# Editing a nanobody against a bacterial response regulatory domain

An exposed valine, flanked along its helix by two glutamates, lay at the centre of the site on the target, a bacterial response regulatory domain-containing protein. All structures and binding outcomes described here were predicted computationally, and none was measured in an assay.

Target sequence: MTAKSILLIDDEPNIAEVIAVCLESFKGWKVQVANSGKAGLSIVETLKPDAILLDVMMPTMDGITVYQNLQKNPATQNIPVIFLTAKVQASDREKFAQLGVVGTIAKPFEPLKISDQIAQMLNW

Starting nanobody: EVQLVESGGGLVKPGGSLRLSCAASGFDFSSNNLFWFRQAPGKEREFVSAIVNGDDTVYADSVKGRFTISRDNAKNSLYLQMNSLRAEDTAVYYCVTRGKDEGSSTTYWGQGTLVTVSS

A model of the two together, with the target as the first chain:
């Protein structure tokens, strides 16, 4: 059995490293970090992750723009995406679900809780 | 063989200080990300602090300003200086690292050291 592979796109590199290693240590998943939307898009086809964790609020290229680019590309359009967002009102969640993301995880979060939320959303 | 051995735990009064140590062997200490986690009785494990990306430090909000993580690469040792201790800091503290030589997400945990903060 191979470990699940996740691409984490988040512009805060030290926090992203903590999240990545916590996911790897508690769930055995392989996590690749990209610290910008552009960096994430540049590696996603080669990486072929089983899921993408995508921060919504990023400078320059926000998470919604990244998601739209993923959907335009047949090689990446079927990769499940989970948004990381401070916007947790029901209307925001409905908007994100209408875009086609698998789910949303509220910020701020505890690294251990996020791993269980991800596994539940993806049926892993 | 990767080994992580914590020490320095004990009983301390609120407001006191302790310094935890973790002796590490069996991996390239200077290149690995290093963590402290803790587990209070009856609770889930929680993140405390990390040294990542070489020398960048990260702290949980609950310990910022009170705890300081550091390391000594010559001694293969990770430290946690805990000041202004509170009852809610009572927990088993674990040293944690990721195995570099595996090429995978292998995580290694020490046995833990107990810190008790009580009047």
């Amino acid at each position: 059995m191979t470990a699940k592979s996740i691409l984490l796109i988040d512009d805060e590199p030290n926090i992203a490293e903590v999240i990545a290693v916590c996911l790897e240590s508690f769930k055995g998943w392989k996590v690749q970090v990209a610290n910008s939307g552009k960096a994430g898009l540049s590696i996603v086809e080669t990486l072929k992750p089983d899921a993408i964790l995508l921060d919504v609020m990023m400078p320059t290229m926000d998470g919604i723009t990244v998601y739209q680019n993923l959907q335009k590309n047949p090689a990446t359009q079927n990769i499940p995406v989970i948004f990381l967002t401070a916007k947790v009102q029901a209307s925001d969640r409905e908007k994100f679900a209408q875009l086609g993301v698998v789910g949303t995880i509220a910020k701020p979060f505890e690294p251990l809780k996020i791993s269980d939320q991800i596994a539940q959303m993806l049926n892993w | 063989e990767v080994q992580l051995v914590e020490s320095g735990g004990g009983l301390v009064k609120p407001g006191g200080s302790l310094r935890l140590s973790c002796a590490a062997s069996g991996f390239d200490f200077s290149s690995n990300n290093l963590f402290w986690f803790r587990q209070a009785p009856g609770k889930e494990r929680e993140f405390v602090s990390a040294i990542v990306n070489g020398d960048d430090t990260v702290y949980a909000d609950s310990v910022k300003g009170r705890f300081t993580i550091s390391r000594d690469n010559a001694k293969n040792s990770l430290y946690l200086q805990m000041n202004s201790l509170r009852a809610e800091d009572t927990a088993v503290y674990y040293c944690v690292t990721r195995g570099k030589d595996e090429g995978s997400s292998t995580t290694y945990w020490g046995q833990g050291t107990l810190v008790t903060v009580s009047s």

Residues are numbered sequentially along each chain, not by an antibody convention. In the starting model, the nanobody's Phe35, Phe37 and Phe47 covered target Val21, Cys22 and Val18, respectively. Its second complementarity-determining loop (CDR2) gathered around target Asn14, while Arg98 in CDR3 formed a salt bridge with target Glu24. Each candidate was made from the best design so far, called the incumbent.

## CDR3 and the flanks of the target helix

Leucine in place of Thr107, in CDR3, gave a better predicted binder. The threonine had only grazed target Glu24 and Ser25, whereas the leucine rested against both and reached Val21. Binder Asn33 also settled against target Glu17. The longer, nonpolar side chain probably covered the central valine more effectively, and this candidate became the incumbent.

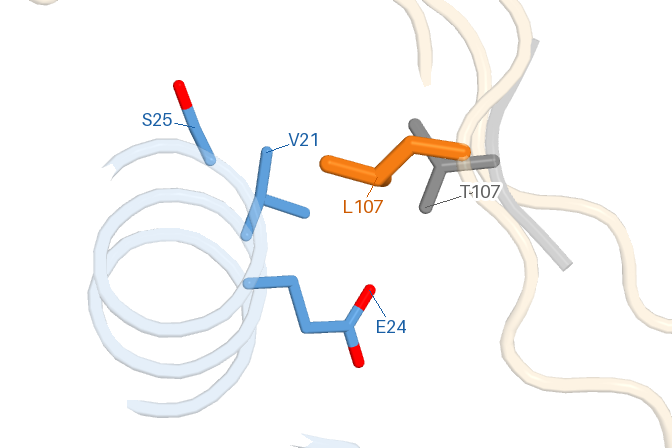
Leucine (new side chain, orange) in place of Thr107 (old side chain, gray, overlaid on the new pose), with target Val21, Glu24 and Ser25 in blue. In every panel, a dashed line is a polar contact in that particular model; the text goes by what most predictions agree on, which may be fewer bonds.

With arginine in place of Asn33 in CDR1, serine in place of Asp56 in CDR2 and histidine in place of Leu107, predicted affinity fell sharply. The candidate could not be placed reliably on the target, so only the old contacts offered clues. Binder Asn33 and Asp56 had made hydrogen bonds to target Glu17 and Asn14, respectively, and Leu107 had covered target Val21. Disturbing any of these could have contributed, and the incumbent was retained.

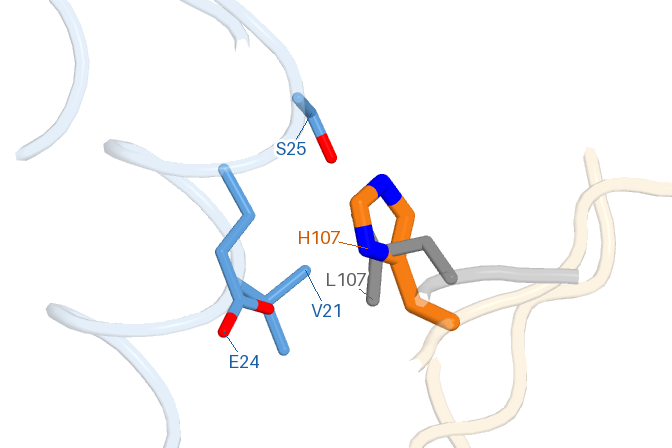
Histidine in place of Leu107, with target Val21, Glu24 and Ser25.

A candidate combining tyrosine in place of Asn33, isoleucine in place of Val58 in CDR2 and isoleucine in place of Leu107 was a poorer predicted binder. The tyrosine lay against target Asn14 and Glu17 and hydrogen-bonded to the former instead of the latter, while binder Asp56 lost its hold on Asn14. Ile58 only brushed target Ile15 and Val18, and Ile107 kept target Val21 and Glu24 but let go of Ser25. New framework contacts with target Ser25 and Phe26 apparently did not compensate. No single edit could be blamed, and none was kept.

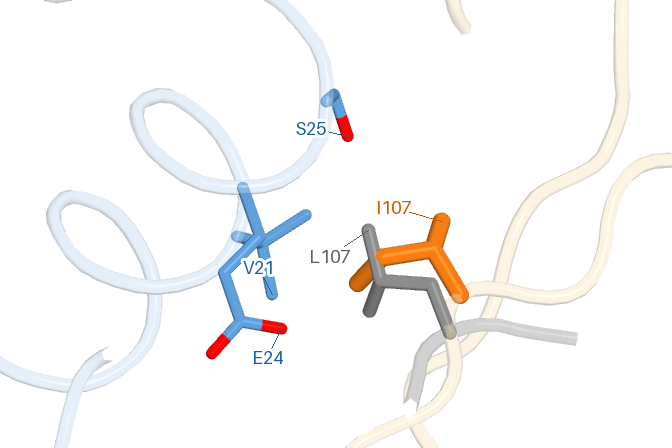
Isoleucine in place of Leu107, beside target Val21, Glu24 and Ser25.

## CDR2 and the helix face

Phenylalanine in place of Val58 was expected to enhance affinity. In the incumbent the valine had leaned on target Val18, and the aromatic ring extended this contact to Asn14 and Ile15, plausibly filling space at the start of the helix. In the binder's framework, Phe37 gained contact with target Phe26 and Arg45 hydrogen-bonded to the backbone of target Ser25. Binder Asp61 came close to target Glu110, a potentially repulsive pairing, but the edit was carried forward.

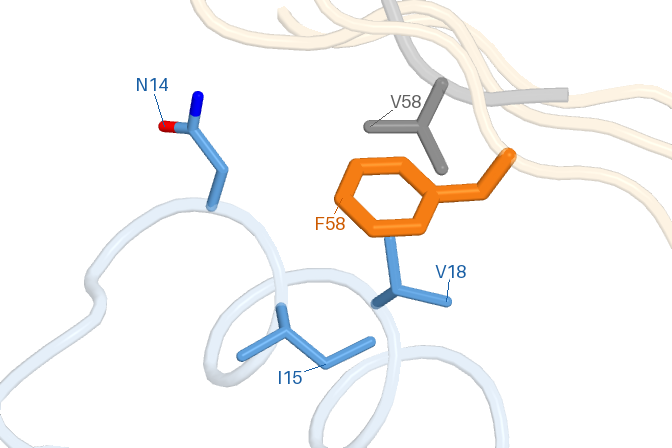
Phenylalanine in place of Val58, with target Asn14, Ile15 and Val18.

Together, arginine in place of Phe35 in CDR1, alanine in place of Val52 in CDR2 and lysine in place of Arg98 were predicted to be strongly deleterious. No dependable model of the complex emerged. In the incumbent, Phe35 had covered target Val18 and Val21, and Val52 had met target Asn14. Arg98 had bridged target Glu17 and Glu24 while hydrogen-bonding to the backbone of Val31. Placing a charge over the valines and shortening the basic side chain were both plausible costs, although they could not be separated. The candidate was discarded.

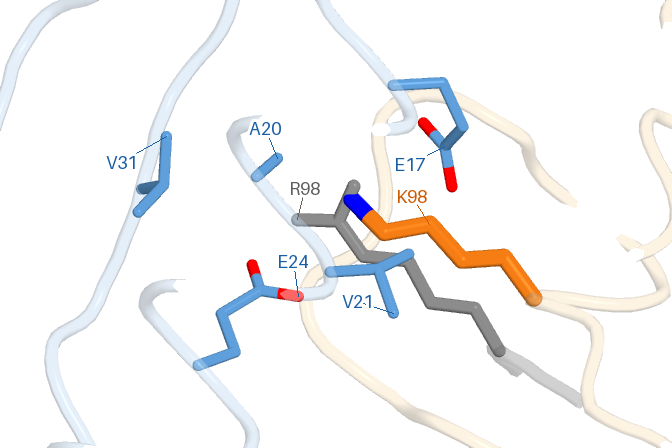
Lysine in place of Arg98, with target Glu17, Ala20, Val21, Glu24 and Val31.

Leucine in place of Val52, on its own, produced a much poorer predicted binder. Like the valine, it sat against target Asn14. The losses lay elsewhere: binder Phe37 and Phe47 both left target Cys22, and binder Arg45 lost its hydrogen bond to target Ser25. The extra bulk may have shifted the nanobody on the helix, but the local contact did not explain the result. The incumbent stood.

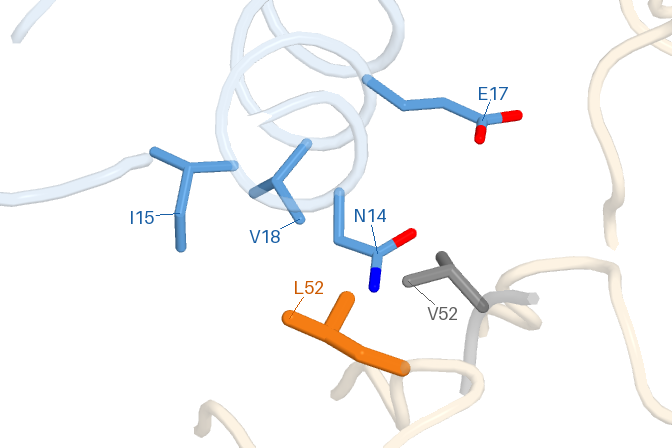
Leucine in place of Val52, near target Asn14, Ile15, Glu17 and Val18.

When leucine in place of Val52 was accompanied by glycine in place of Asn33 and arginine in place of Glu102 in CDR3, predicted affinity rose. The leucine now reached target Glu17 and Val18 as well as Asn14. The glycine gave up the asparagine's hydrogen bond to target Glu17, and position 102 had no lasting contact before or after. Binder Phe35 gained target Glu17, Arg98 gained target Ala20, and Asn53 now bonded to target Asn14 through a backbone interaction. Against this, binder Phe37 lost target Cys22 and Phe47 lost target Val18.

Removing the side chain at position 33 may have made room for the leucine, which would account for its different behavior alone. A long-range electrostatic contribution from Arg102 near this acidic site could not be excluded. All three edits passed into the new incumbent.

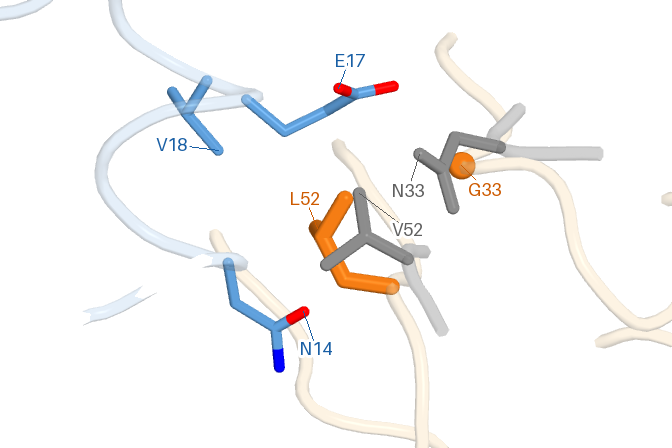
Leucine in place of Val52 and glycine in place of Asn33, with target Asn14, Glu17 and Val18.

## The middle of CDR3

Lysine in place of Ser104 was predicted to be neutral. Neither side chain engaged the target consistently, so the added positive charge probably found no partner. The serine was retained.

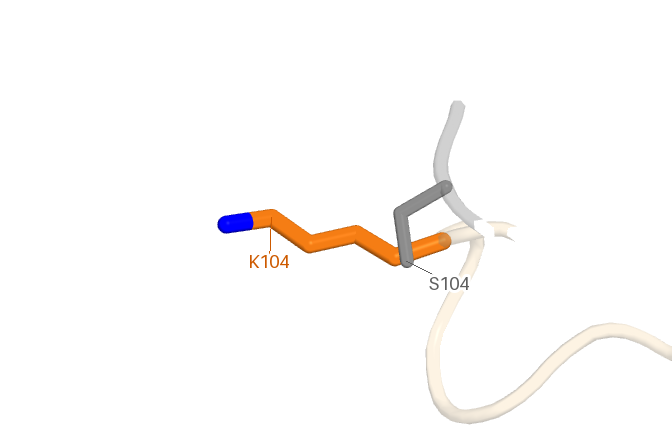
Lysine in place of Ser104, with no target residue near enough to be drawn.

Leucine in place of Lys100 left predicted affinity about the same. The lysine's salt bridge to target Glu17 disappeared, and the leucine formed no persistent contact to replace it. That bridge may have been worth little because binder Arg98 already paired with the same glutamate. The incumbent kept its lysine.

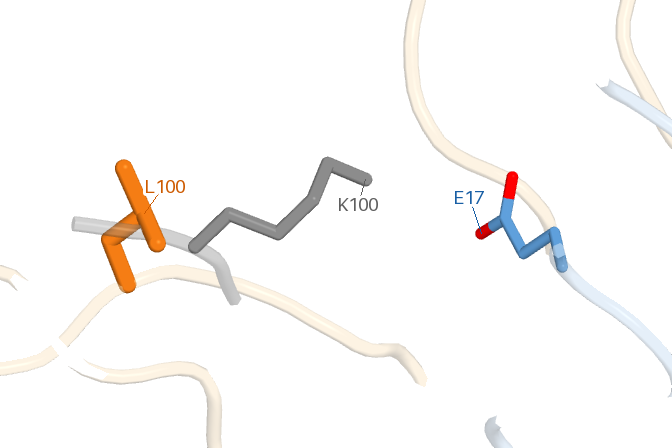
Leucine in place of Lys100, with target Glu17.

## Around target Val18 and Val21

Tryptophan in place of Phe35, methionine in place of Asp56 and lysine in place of Arg98 were jointly expected to reduce affinity greatly. The tryptophan preserved the phenylalanine's contacts and added a hydrogen bond to target Glu17, but the methionine lost the hydrogen bond to target Asn14. The lysine retained only target Val21, without the salt bridges or the bond to the Val31 backbone. Binder Leu52 and Phe58 also drew away from target Val18 and Ile15, respectively. The contacts suggested that a lysine amine could not reproduce the reach of arginine's broad guanidinium group, although the other edits may have shared the cost. None was adopted.

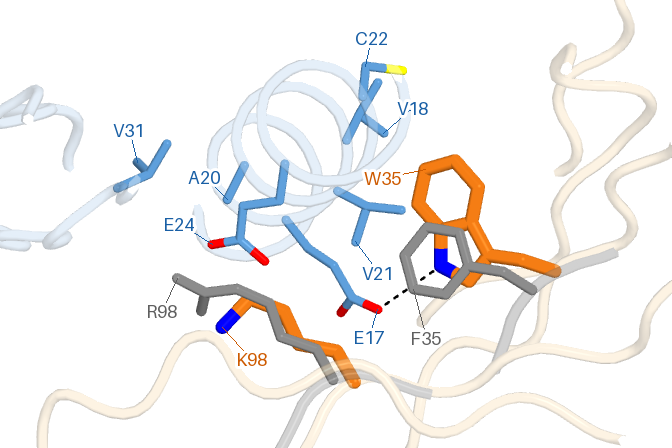
Lysine in place of Arg98 and tryptophan in place of Phe35, with target residues including Glu17, Val18, Val21, Glu24 and Val31.

With leucine in place of Ala50, in CDR2, predicted affinity fell steeply. The alanine had made only glancing contact with target Val18, and the leucine candidate had no trustworthy bound arrangement. That light contact probably marked a tight space with no room for a larger side chain. Alanine stayed.

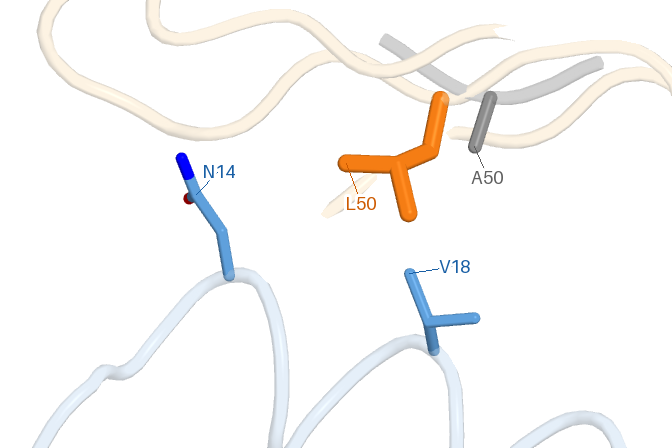
Leucine in place of Ala50, with target Asn14 and Val18.

Tyrosine in place of Phe35 was predicted to be deleterious. The ring still covered target Val18 and Val21 but no longer met Glu17, and binder Arg98 lost contact with target Ala20. The added hydroxyl may have been awkward to accommodate in this largely nonpolar patch, and the edit was dropped.

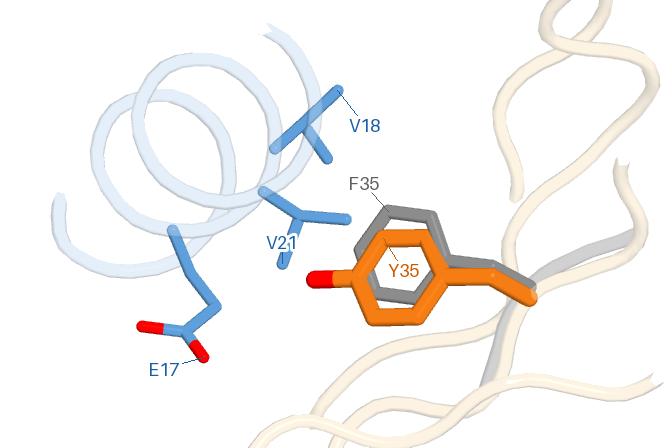
Tyrosine in place of Phe35, with target Glu17, Val18 and Val21.

## The base of CDR3 and target Glu24

Phenylalanine in place of Leu107 made a far poorer predicted binder. The leucine had fitted against target Val21, Glu24 and Ser25, whereas the candidate could not be positioned with confidence. The rigid ring was presumably too large or the wrong shape for that surface, despite being hydrophobic. The incumbent was unchanged.

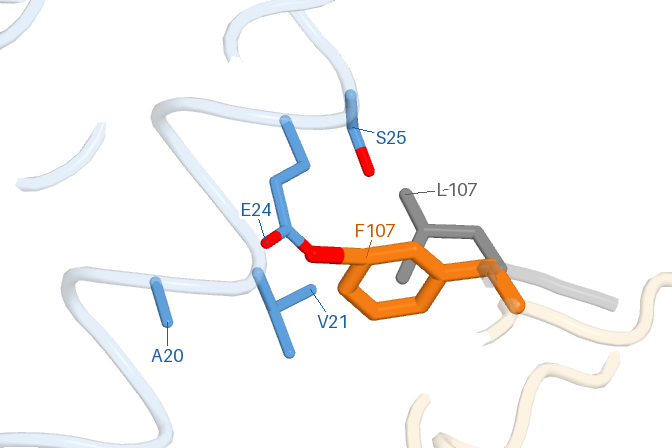
Phenylalanine in place of Leu107, with target Ala20, Val21, Glu24 and Ser25.

The combination of glycine in place of Asp56, alanine in place of Arg98 and glutamine in place of Leu107 was expected to reduce affinity severely. Its binding geometry was too uncertain to interpret. The edits removed a hydrogen-bond partner of target Asn14, deleted the charge between target Glu17 and Glu24, and made the cover over target Val21 polar. Their individual costs were unresolved, and the candidate was set aside.

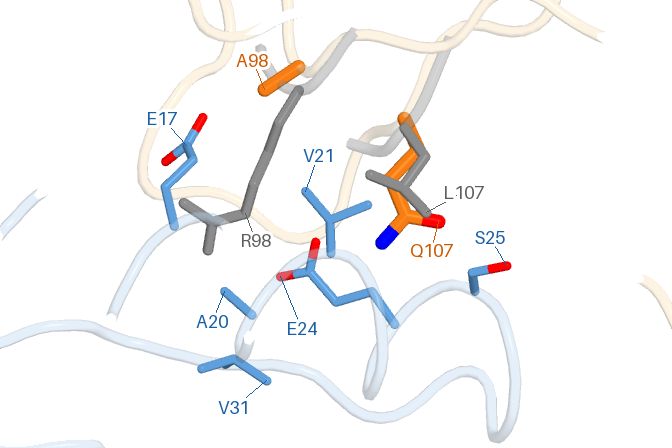
Alanine in place of Arg98 and glutamine in place of Leu107, overlaid with target Glu17, Ala20, Val21, Glu24, Ser25 and Val31.

Leucine in place of Arg98, as a single edit, was predicted to be highly deleterious. The arginine had lain across target Ala20 and Val21, paired with Glu17 and Glu24 and bonded to the Val31 backbone. Leucine could offer only nonpolar contact, and no reliable complex was obtained. This candidate isolated position 98 and supported the inference that the arginine's polar network anchored the interface. The incumbent was kept.

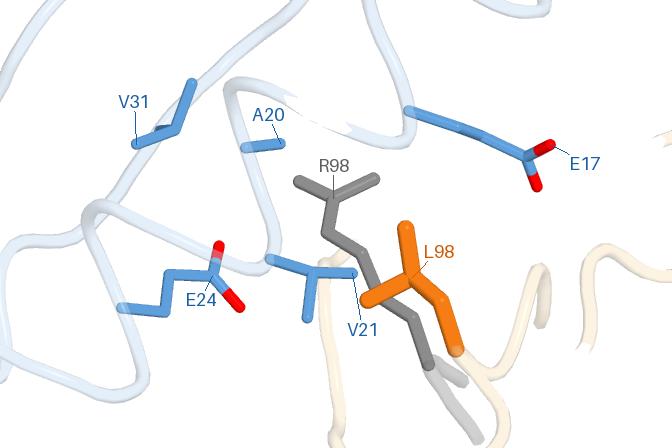
Leucine in place of Arg98, with target Glu17, Ala20, Val21, Glu24 and Val31.

## The whole interface

The best design overall differed from the start by Gly33, Leu52, Phe58, Arg102 and Leu107. It was a far better predicted binder than the starting nanobody, and its interface was modelled with confidence.

Final nanobody: EVQLVESGGGLVKPGGSLRLSCAASGFDFSSNGLFWFRQAPGKEREFVSAILNGDDTFYADSVKGRFTISRDNAKNSLYLQMNSLRAEDTAVYYCVTRGKDRGSSTLYWGQGTLVTVSS

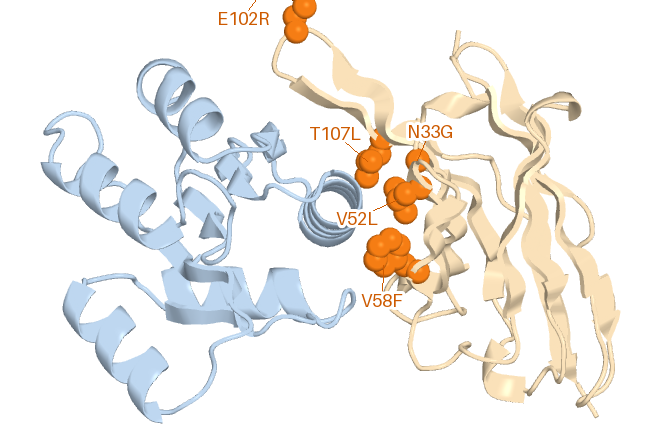
The final complex, with the target in pale blue, the binder in pale orange and side chains that differ from the start as orange spheres.

The predictions favored a closely fitted nonpolar surface along the target helix: phenylalanine at binder position 35 over target Val18 and Val21, phenylalanine at 58 against target Ile15 and Val18, and leucine at 107 across target Val21, Glu24 and Ser25. Framework Phe37 and Phe47 extended this surface, and Asn53 and Asp56 supplied hydrogen bonds to target Asn14, although none of these four was tested alone. Among the charges examined, the clear preference was for arginine at 98, between target Glu17 and Glu24. Removing a positive charge at binder position 100 or adding one at 104 made little predicted difference.

Leucine at binder position 52 was favored only in the company of Gly33 and Arg102. The predictions argued against making that enlargement alone, and against crowding position 50 with leucine, adding a hydroxyl to Phe35, putting an aromatic ring at 107 or replacing Arg98.